Target, a cyanobacterial pyroglutamyl peptidase I (peptidase C15): MTAKILLTSFDTWLPHQKSNSSDDLLAKISQIESLPDSLTFLRKLPVDFQRAPNLAIAEINQLQPDTIICCGMAESRQKLTVESCACCDSDILKTAVNLEPLVADLGATEISHEAGKFVCEALYYAVLKHICDSQIAAKCIFVHVPILTPDNADKIVADFLLVMRRLTLAANK

Starting antibody Fv: VH: QVQLVQSGAEVKKPGASVKVSCKAFGYTFTDHNIHWVRQAPGQGLEWVGWINPKSGNTNYAQKFQGRVTMTRDTSISTAYMELSRLRSDDTAVYYCARGFTPRPGLAIWGQGTMVTVSS VL: DIQMTQSPSSVSASVGDRVTIACRASESIYYALNWYQQRPGKAPQLLIYAAFFLESGVPSRFSGSGSGTDFTLTINSLQPEDFATYYCQQSRRDPETFGGGTKLEIK

Predicted structure:
């Protein structure tokens, strides 16, 4: 039995942005021929504090995924960053995933403790809260994706695939 | 309709205390923090602190630590701010304000309560 | 504490003008910057949250931009009701500090 995986990315929100690096990453992932059939993409979520969470939660309820990886763009960061928590109105929710072994020995990935109080954090908080309130047995992380360049893209993709594999191993809960 | 309604103006002497109330209407009171912001006559806005009505937890600007106490009564959807050992420079309009989750920013403001401290 | 510096402290402008107000944070606040309008004798009103989202009911002549430490509020084609004081506020960290304000006056 293969784990069901939901991946999400965001759309652009400013006129000067040609693309969103979270979606650029998912586009690259989607073109890998050896990926399992259980991988579902919810791409180009609107950068909107209410619509993005609503769309993601609707997909989670319909798909019933075992693993959820939400991705957003981090223009000022140099590495993949896996977010430990999300805050809303002073309420803090932490992922149930142990992040240290998840990112162990990855050269282009680190843990972040501040998701930036923007639509990305609102989405992460809403998904974590939904999983808890509805008693859903899914794992959820949020990954901020730096701007992809010819110099970093291969390393970022390789790290992301390993993070995804480490999360989805059925015996490792 | 969502609104915050504050208690009336107060005149106090230095050294006294004042307690301002803020009653919430039109939403689930325990879902959102209540912030307190003051404005001295002719001056800008100054953040005082917040209270989480669900937990009762608070956080205050350091300037007010030890003099301000924020409380709430969830049965009547009301938040309170008490400021003790009043000084003349505490003369200000005191506002309560609330965000509109999940969006940041203080979208809903009370009408303000004038507190005058004079000898 | 994160200090918020607004400039200018006041500006005189005419109906139809374009006005730009700047706000600078003492450290990065990413996008956690909100803008308020305050008319004399009234409570502040939220205009823009998270640097560039307009609050419901706010006219499209208002726009926000910036990230990190440098932010701008722009008012295109000023209207008579826009003469007020404007405040920025960071919401990244407590205390959620305000800028000193910019008074926009007619003329």
């Amino acid at each position: 039995m293969t784990a069901k995986i939901l991946l999400t990315s965001f759309d652009t929100w400013l006129p000067h942005q040609k693309s969103n690096s979270s979606d650029d990453l998912l586009a690259k992932i989607s073109q890998i021929e050896s990926l399992p059939d259980s991988l579902t993409f919810l791409r180009k979520l609107p950068v909107d504090f209410q619509r993005a969470p609503n769309l993601a939660i609707a997909e989670i309820n319909q798909l019933q995924p075992d693993t959820i990886i939400c991705c957003g763009m981090a223009e000022s960061r140099q590495k993949l960053t896996v977010e430990s928590c999300a805050c809303c109105d002073s309420d803090i929710l932490k992922t149930a995933v142990n992040l240290e072994p998840l990112v162990a020995d990855l050269g282009a990935t680190e843990i972040s403790h501040e998701a930036g109080k923007f639509v990305c954090e609102a989405l992460y908080y809403a998904v974590l809260k939904h999983i808890c309130d509805s008693q859903i047995a899914a794992k959820c992380i949020f990954v901020h994706v730096p701007i992809l360049t010819p110099d970093n893209a291969d390393k970022i993709v390789a790290d992301f695939l390993l993070v995804m594999r480490r999360l989805t191993l059925a015996a490792n809960k | 309709q969502v609104q915050l309604v504050q208690s009336g103006a107060e005149v106090k002497k230095p050294g006294a205390s004042v307690k301002v109330s803020c009653k919430a209407f039109g939403y689930t009171f325990t879902d959102h923090n209540i912030h307190w912001v003051r404005q001295a006559p002719g001056q800008g806005l100054e953040w005082v602190g917040w209270i989480n009505p669900k937990s009762g937890n608070t956080n205050y600007a350091q300037k007010f630590q030890g003099r301000v106490t924020m409380t709430r009564d969830t049965s009547i959807s009301t938040a309170y701010m008490e400021l003790s050992r009043l000084r003349s420079d505490d003369t200000a309009v005191y506002y309560c304000a609330r965000g509109f989750t999940p969006r940041p920013g203080l979208a809903i403001w009370g009408q303000g309560t004038m507190v005058t401290v004079s000898s | 504490d994160i200090q918020m510096t607004q400039s200018p402290s006041s500006v005189s402008a005419s109906v139809g003008d374009r006005v730009t107000i700047a706000c600078r944070a003492s450290e990065s606040i990413y996008y956690a910057l909100n803008w308020y309008q305050q008319r004399p004798g009234k409570a502040p009103q939220l205009l823009i949250y998270a640097a560039f989202f307009l609050e419901s009911g706010v006219p499209s002549r208002f726009s926000g931009s910036g990230s990190g430490t440098d932010f701008t509020l722009t008012i295109n084609s000023l209207q008579p009701e826009d003469f007020a004081t404007y405040y920025c506020q960071q919401s990244r960290r407590d205390p959620e500090t305000f800028g000193g304000g910019t008074k926009l006056e007619i003329k």

Binder residues carry H: or L: for the heavy or light chain, and target residues have no prefix. Numbering is sequential along each chain. All structures and outcomes here came from computation, and none was measured.

The site had an aromatic region and a polar one. The light chain covered target loop residues W13, L14, V47, F49 and F118, with CDR-L3 reaching E114 and K117 nearby. The heavy chain shared F49 and met the polar loop residues D89 and S90. Each variant was built on, and compared with, the best design so far, called the reference.

## Variant 1: L:R92W

Predicted binding after L:R92W was much stronger. In CDR-L3, arginine had formed a salt bridge with E114. Tryptophan instead lay against G116 and K117 and hydrogen-bonded to the K117 backbone. A broad ring probably suited the exposed backbone around a glycine, although L:Y30 lost its packing on G116 and H:N33 its bond to the D89 backbone. This variant became the reference.

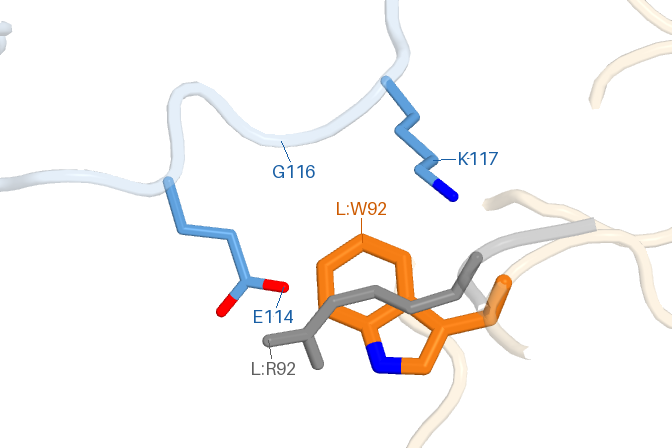
L:R92W is shown beside E114, G116 and K117, with the old side chain gray, the new one orange and target residues blue. Dashes in these pictures mark polar contacts in a single prediction; some don't hold up in repeat predictions, and the text doesn't count them.

## Variant 2: H:H32N + L:Y31L

There was reason to expect that H:H32N + L:Y31L weakened binding. In CDR-H1, either residue only grazed D89. In CDR-L1, leucine kept the tyrosine's contact with F118 but lost its W13 packing and E75 hydrogen bond. New heavy-chain contacts with D89 and D91 did not compensate. The missing tyrosine was the likelier cause, though the substitutions were not separated, and neither was kept.

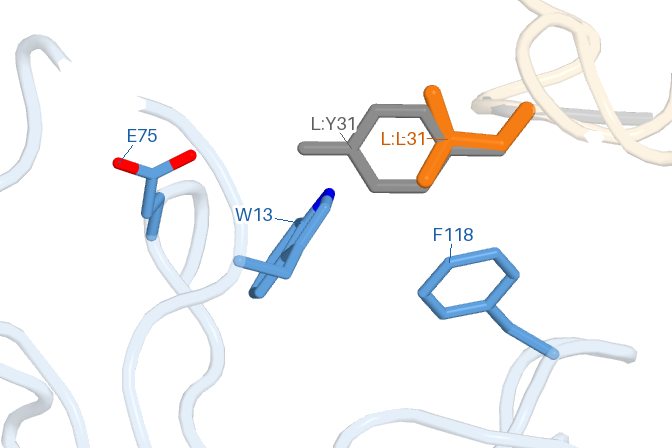
L:Y31L is shown with W13, E75 and F118.

## Variant 3: L:F53W

The L:F53W variant was predicted to bind far worse and was dropped. This CDR-L2 phenylalanine had nestled among V47, F49 and F118. Tryptophan could not be placed reliably, so a poor fit for the larger ring was only a possible explanation.

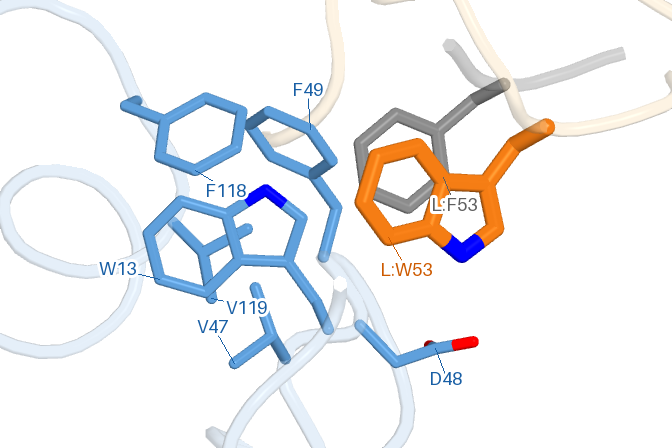
L:F53W is shown among target residues including V47, F49 and F118.

## Variant 4: H:P102Y

After H:P102Y, the computed affinity was lower. The CDR-H3 proline had rested on F49 and A122, whereas tyrosine only brushed these and C88. H:N33 regained its bond to the D89 backbone, but the hydrogen bonds from H:N52 to S90 and L:Y31 to E75 disappeared. In this loop, the ring apparently failed to settle against the target, and the reference stood.

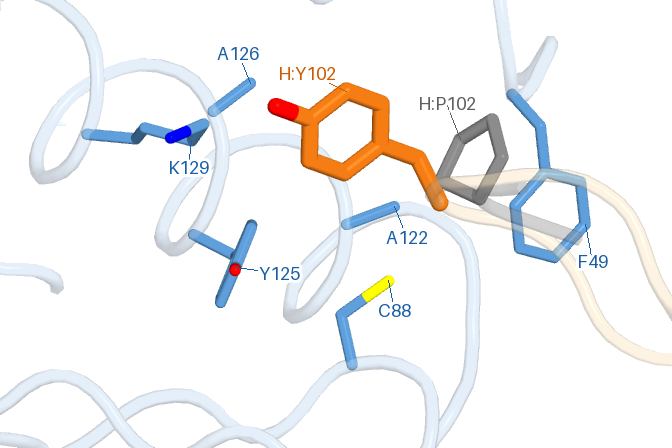
H:P102Y is shown near F49, C88, A122 and Y125.

## Variant 5: L:R93G

With L:R93G, modelled binding was essentially unchanged relative to the reference. Glycine removed a CDR-L3 salt bridge to E114 and left only a marginal contact with K117. The bridge seemed to contribute little, as often happens when water competes for surface charges. The substitution was not carried forward.

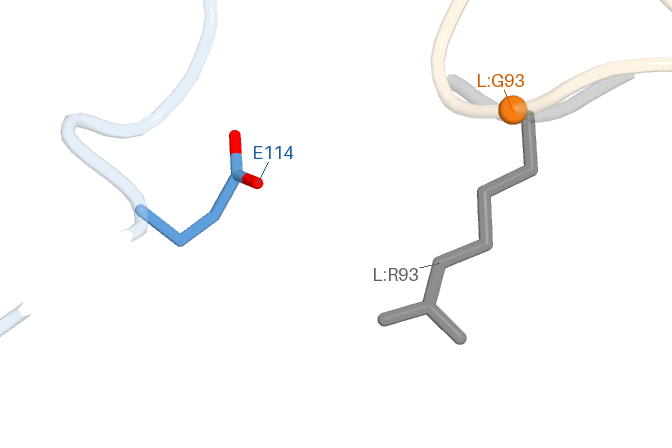
L:R93G is shown beside E114.

## Variant 6: L:Y31M

Predicted binding after L:Y31M was weaker. Like leucine, methionine reached F118 but reproduced neither the packing against W13 nor the hydrogen bond to E75. Made alone, this substitution suggested that a flexible hydrophobic chain could not stand in for the phenol ring. Tyrosine stayed.

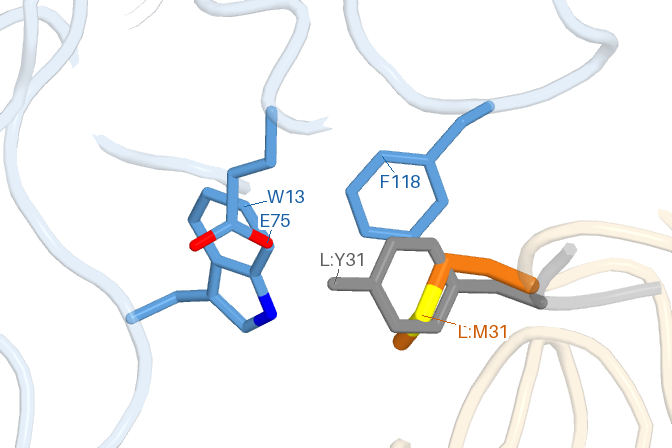
L:Y31M is shown with W13, E75 and F118.

## Variant 7: L:Y30L + L:F53R

L:Y30L + L:F53R was expected to make binding much weaker. In CDR-L1, leucine packed against G116, which the tyrosine had scarcely reached. In CDR-L2, arginine exchanged the phenylalanine's packing with V47, F49 and F118 for a hydrogen bond to the V47 backbone. The bonds from H:N33 to S90 and L:Y31 to E75 also went. Putting a charge in a hydrophobic cluster plausibly did most of the harm, but its effect was not isolated. The pair was discarded.

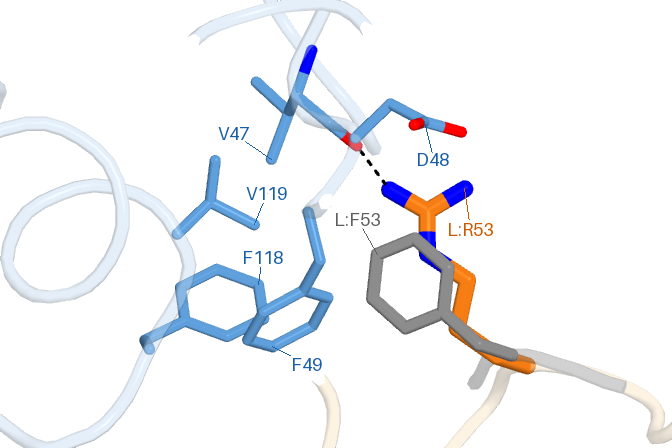
L:F53R is shown with V47, D48, F49, F118 and V119.

## Variant 8: L:F52Y

The L:F52Y variant bound about equally well, by prediction. Phenylalanine at this CDR-L2 position had leaned on W13, and tyrosine leaned on the adjacent L14. One hydrophobic contact apparently replaced another at little cost, and the reference was retained.

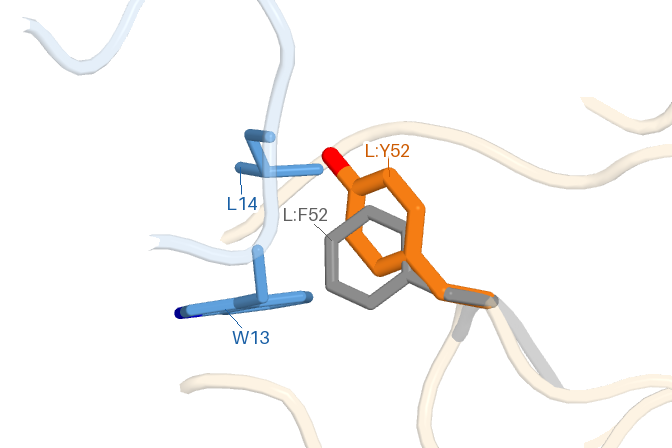
L:F52Y is shown beside W13 and L14.

## Variant 9: L:Y31I

After L:Y31I, the computed affinity was far lower. No dependable placement emerged for isoleucine to compare with the tyrosine's contacts at W13, F118 and E75. The result fitted a need for the ring, but the contacts could not explain why the penalty exceeded that of methionine. The variant was set aside.

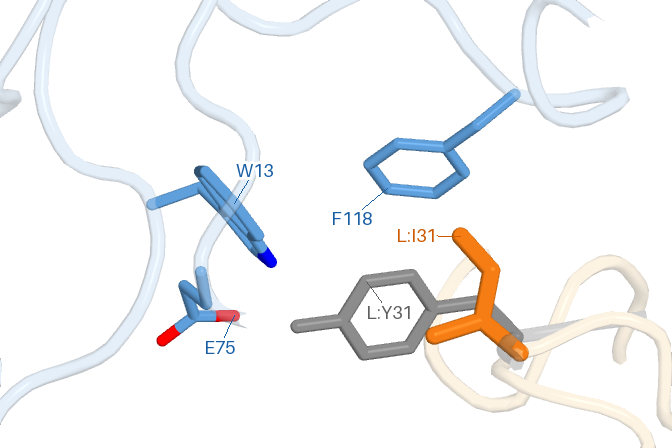
L:Y31I is laid onto the earlier design's pose beside W13, E75 and F118.

## Variant 10: H:P102T

With H:P102T, predicted binding deteriorated sharply relative to the reference. Proline had contacted F49 and A122, while the position of threonine remained uncertain. Losing that packing, along with proline's restraint on the backbone, may have unsettled CDR-H3. Threonine was not adopted.

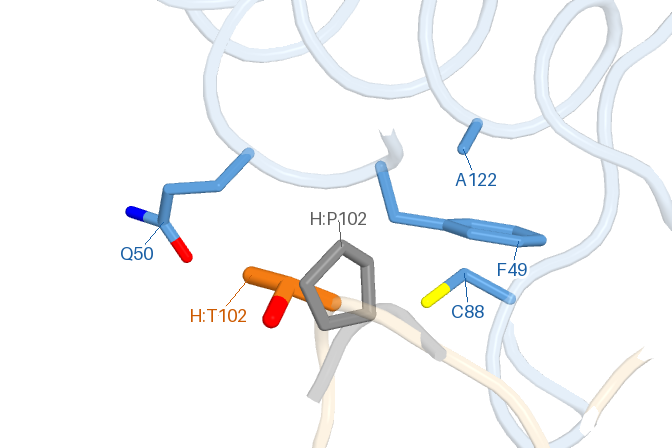
H:P102T is shown with F49, Q50, C88 and A122.

## Variant 11: H:T101R + H:R103P

Modelled binding after H:T101R + H:R103P was stronger. Both CDR-H3 positions kept their partners, with H:R101 against C88 and H:P103 against F49. Elsewhere, H:N52 gained a hydrogen bond to D91 and L:Y31 lost its bond to E75. These contacts did not clearly explain the gain. The added proline may have stiffened the loop, but neither substitution could be credited alone. Both entered the reference.

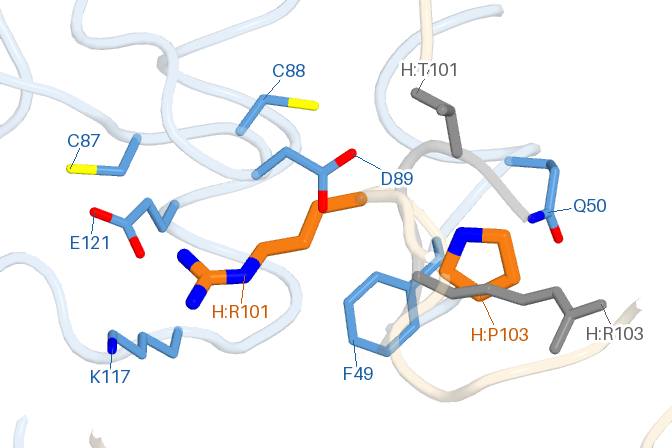
H:T101R + H:R103P is shown near F49, Q50, C88 and D89.

## Variant 12: H:W50A

There was reason to expect weaker binding from H:W50A. The CDR-H2 tryptophan had covered S90, whereas alanine made no lasting contact with the target, and the bond from H:N52 to D91 was lost too. The large ring probably both supplied packing and supported its neighbourhood, and it was kept.

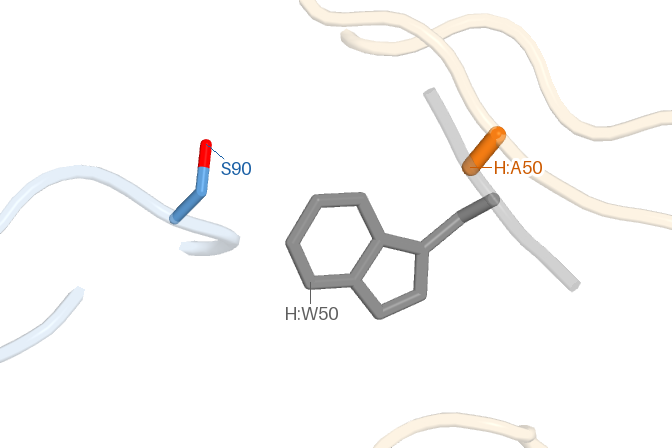
H:W50A is shown beside S90.

## Variant 13: H:P102Y

The H:P102Y variant, built this time on the reference containing H:R101 and H:P103, was predicted to bind better. Here proline had contacted C88 and A122. Tyrosine spread across F49, the strand residues C87 and C88, and the helix residues E121, A122 and Y125, and it hydrogen-bonded to the C87 backbone. It was carried forward.

The same substitution had been unfavorable in variant 4, and the backgrounds differed only by H:T101R + H:R103P. The new neighbours presumably presented the ring at an angle that let it settle between strand and helix.

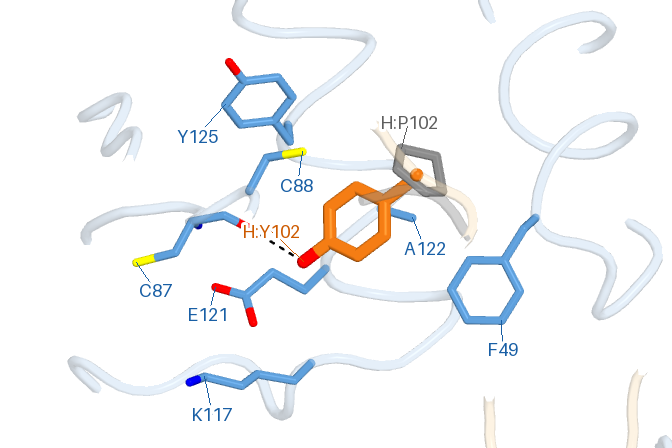
H:P102Y is shown with F49, C87, C88, K117, E121, A122 and Y125.

## Variant 14: L:Y31D

After L:Y31D, the predicted affinity was much lower, and the variant was rejected. Tyrosine had packed against W13 and F118, while aspartate could not be positioned with confidence. A short, charged side chain probably suited those aromatic partners poorly, and E75 may have repelled it. The reference already lacked the E75 hydrogen bond, so losing that bond was not the explanation.

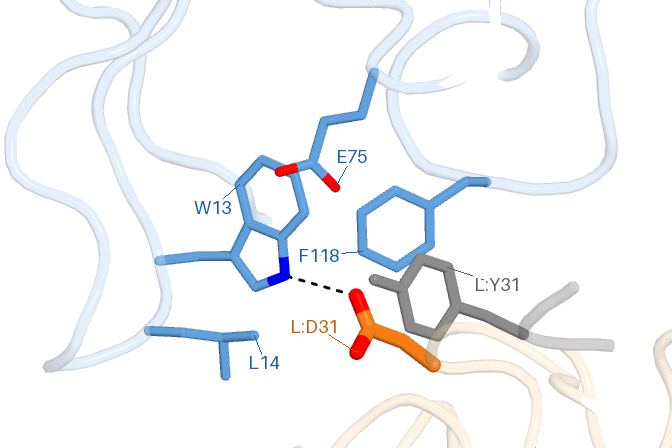
L:Y31D is shown with W13, L14, E75 and F118.

## Variant 15: L:F52M

With L:F52M, computed binding improved on the reference. Phenylalanine had by now been touching both W13 and L14, and methionine kept W13 while reaching F118 in place of L14. Its flexible chain may have fitted between the aromatic residues better than a rigid ring. Although L:W92 lost its hydrogen bond to the K117 backbone, this variant became the reference.

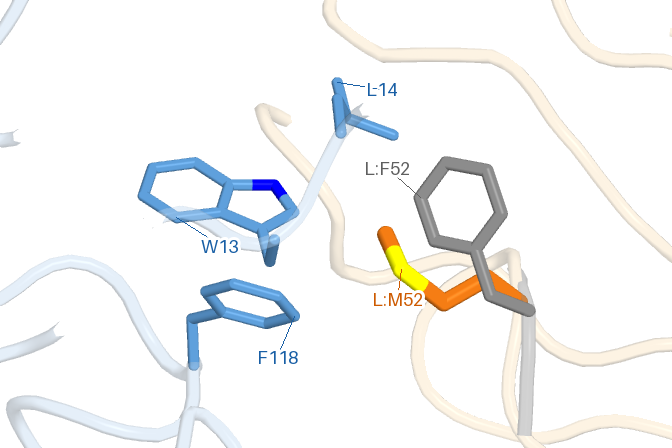
L:F52M is shown with W13, L14 and F118.

## Variant 16: H:N33M + H:G99D

Predicted binding after H:N33M + H:G99D was far weaker. In CDR-H1, methionine lay against D89 and S90 but lacked the asparagine's hydrogen bond to S90. In CDR-H3, glycine had skimmed D89, and aspartate found no stable partner. H:H35 and the H:F100 backbone both lost hydrogen bonds to D89, and H:F100 came away from C88.

Added contact between H:Y102 and E121 and a restored bond from L:W92 to K117 did not offset this. The pair seemed to disrupt the polar network, perhaps partly by placing a negative charge near D89, but the blame could not be divided. Neither substitution was kept.

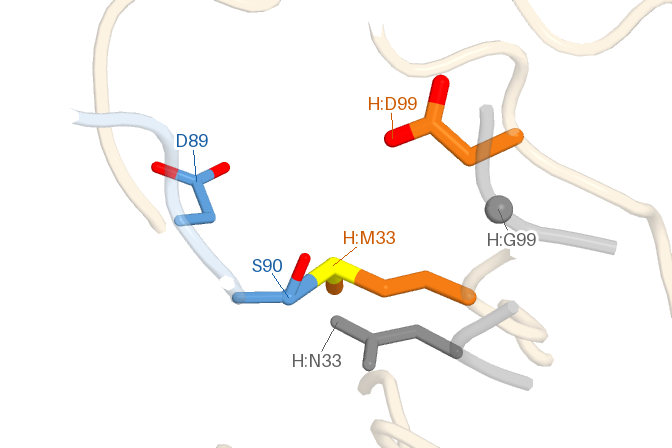
H:N33M + H:G99D is shown beside D89 and S90.

## Variant 17: H:R101Y

H:R101Y was expected to make binding neither stronger nor weaker. Arginine had touched C88, formed a salt bridge with D91 and hydrogen-bonded to Y125. Tyrosine kept C88 and packed against Y125 and K129. The extra packing apparently balanced the lost polar interactions, and the reference kept its arginine.

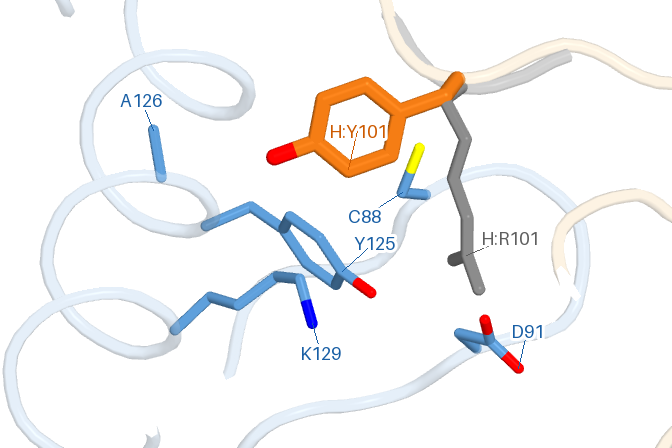
H:R101Y is shown with C88, D91, Y125, A126 and K129.

## The final design

The best design combined L:R92W + L:F52M + H:T101R + H:P102Y + H:R103P. It was predicted to bind far better than the start, and its interface was modelled with confidence.

Final sequence: VH: QVQLVQSGAEVKKPGASVKVSCKAFGYTFTDHNIHWVRQAPGQGLEWVGWINPKSGNTNYAQKFQGRVTMTRDTSISTAYMELSRLRSDDTAVYYCARGFRYPPGLAIWGQGTMVTVSS VL: DIQMTQSPSSVSASVGDRVTIACRASESIYYALNWYQQRPGKAPQLLIYAAMFLESGVPSRFSGSGSGTDFTLTINSLQPEDFATYYCQQSWRDPETFGGGTKLEIK

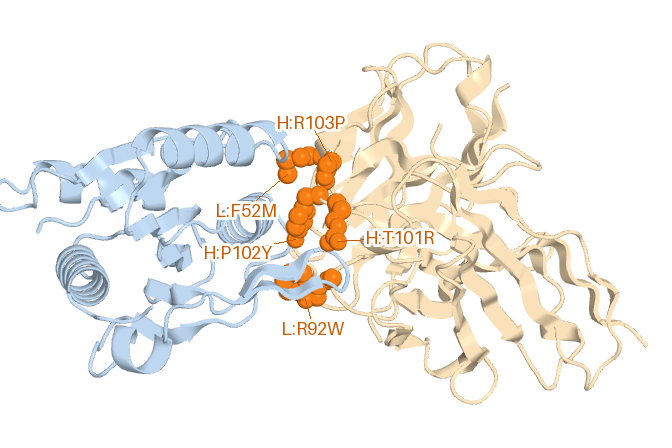
The whole final complex is shown with the target pale blue, the binder pale orange and the side chains that differ from the start as orange spheres.

## What the target wanted

Over W13, F49 and F118, the predictions favored hydrophobic side chains of particular shapes. L:Y31 outperformed methionine, isoleucine and aspartate, and leucine lost within a pair. L:F53 was best left as phenylalanine, since tryptophan and a pair containing arginine both fared much worse. L:52 was more tolerant, with methionine preferred. Against G116 and K117, the predictions strongly favored tryptophan over arginine at L:92, while the salt bridge from L:R93 to E114 was dispensable.

In CDR-H3, they favored H:Y102 reaching C87, C88, A122 and Y125, with H:P103 and H:P104 against F49. That tyrosine helped only after its neighbours had changed, so these positions were best judged together. In the resulting loop, H:101 accepted arginine or tyrosine.

Around D89 and S90, the predictions favored keeping the bulk of H:W50 and the hydrogen bonds from H:N33, H:H35 and the H:F100 backbone. They argued against trimming that tryptophan, and against combining a nonpolar residue at H:33 with an acid at H:99.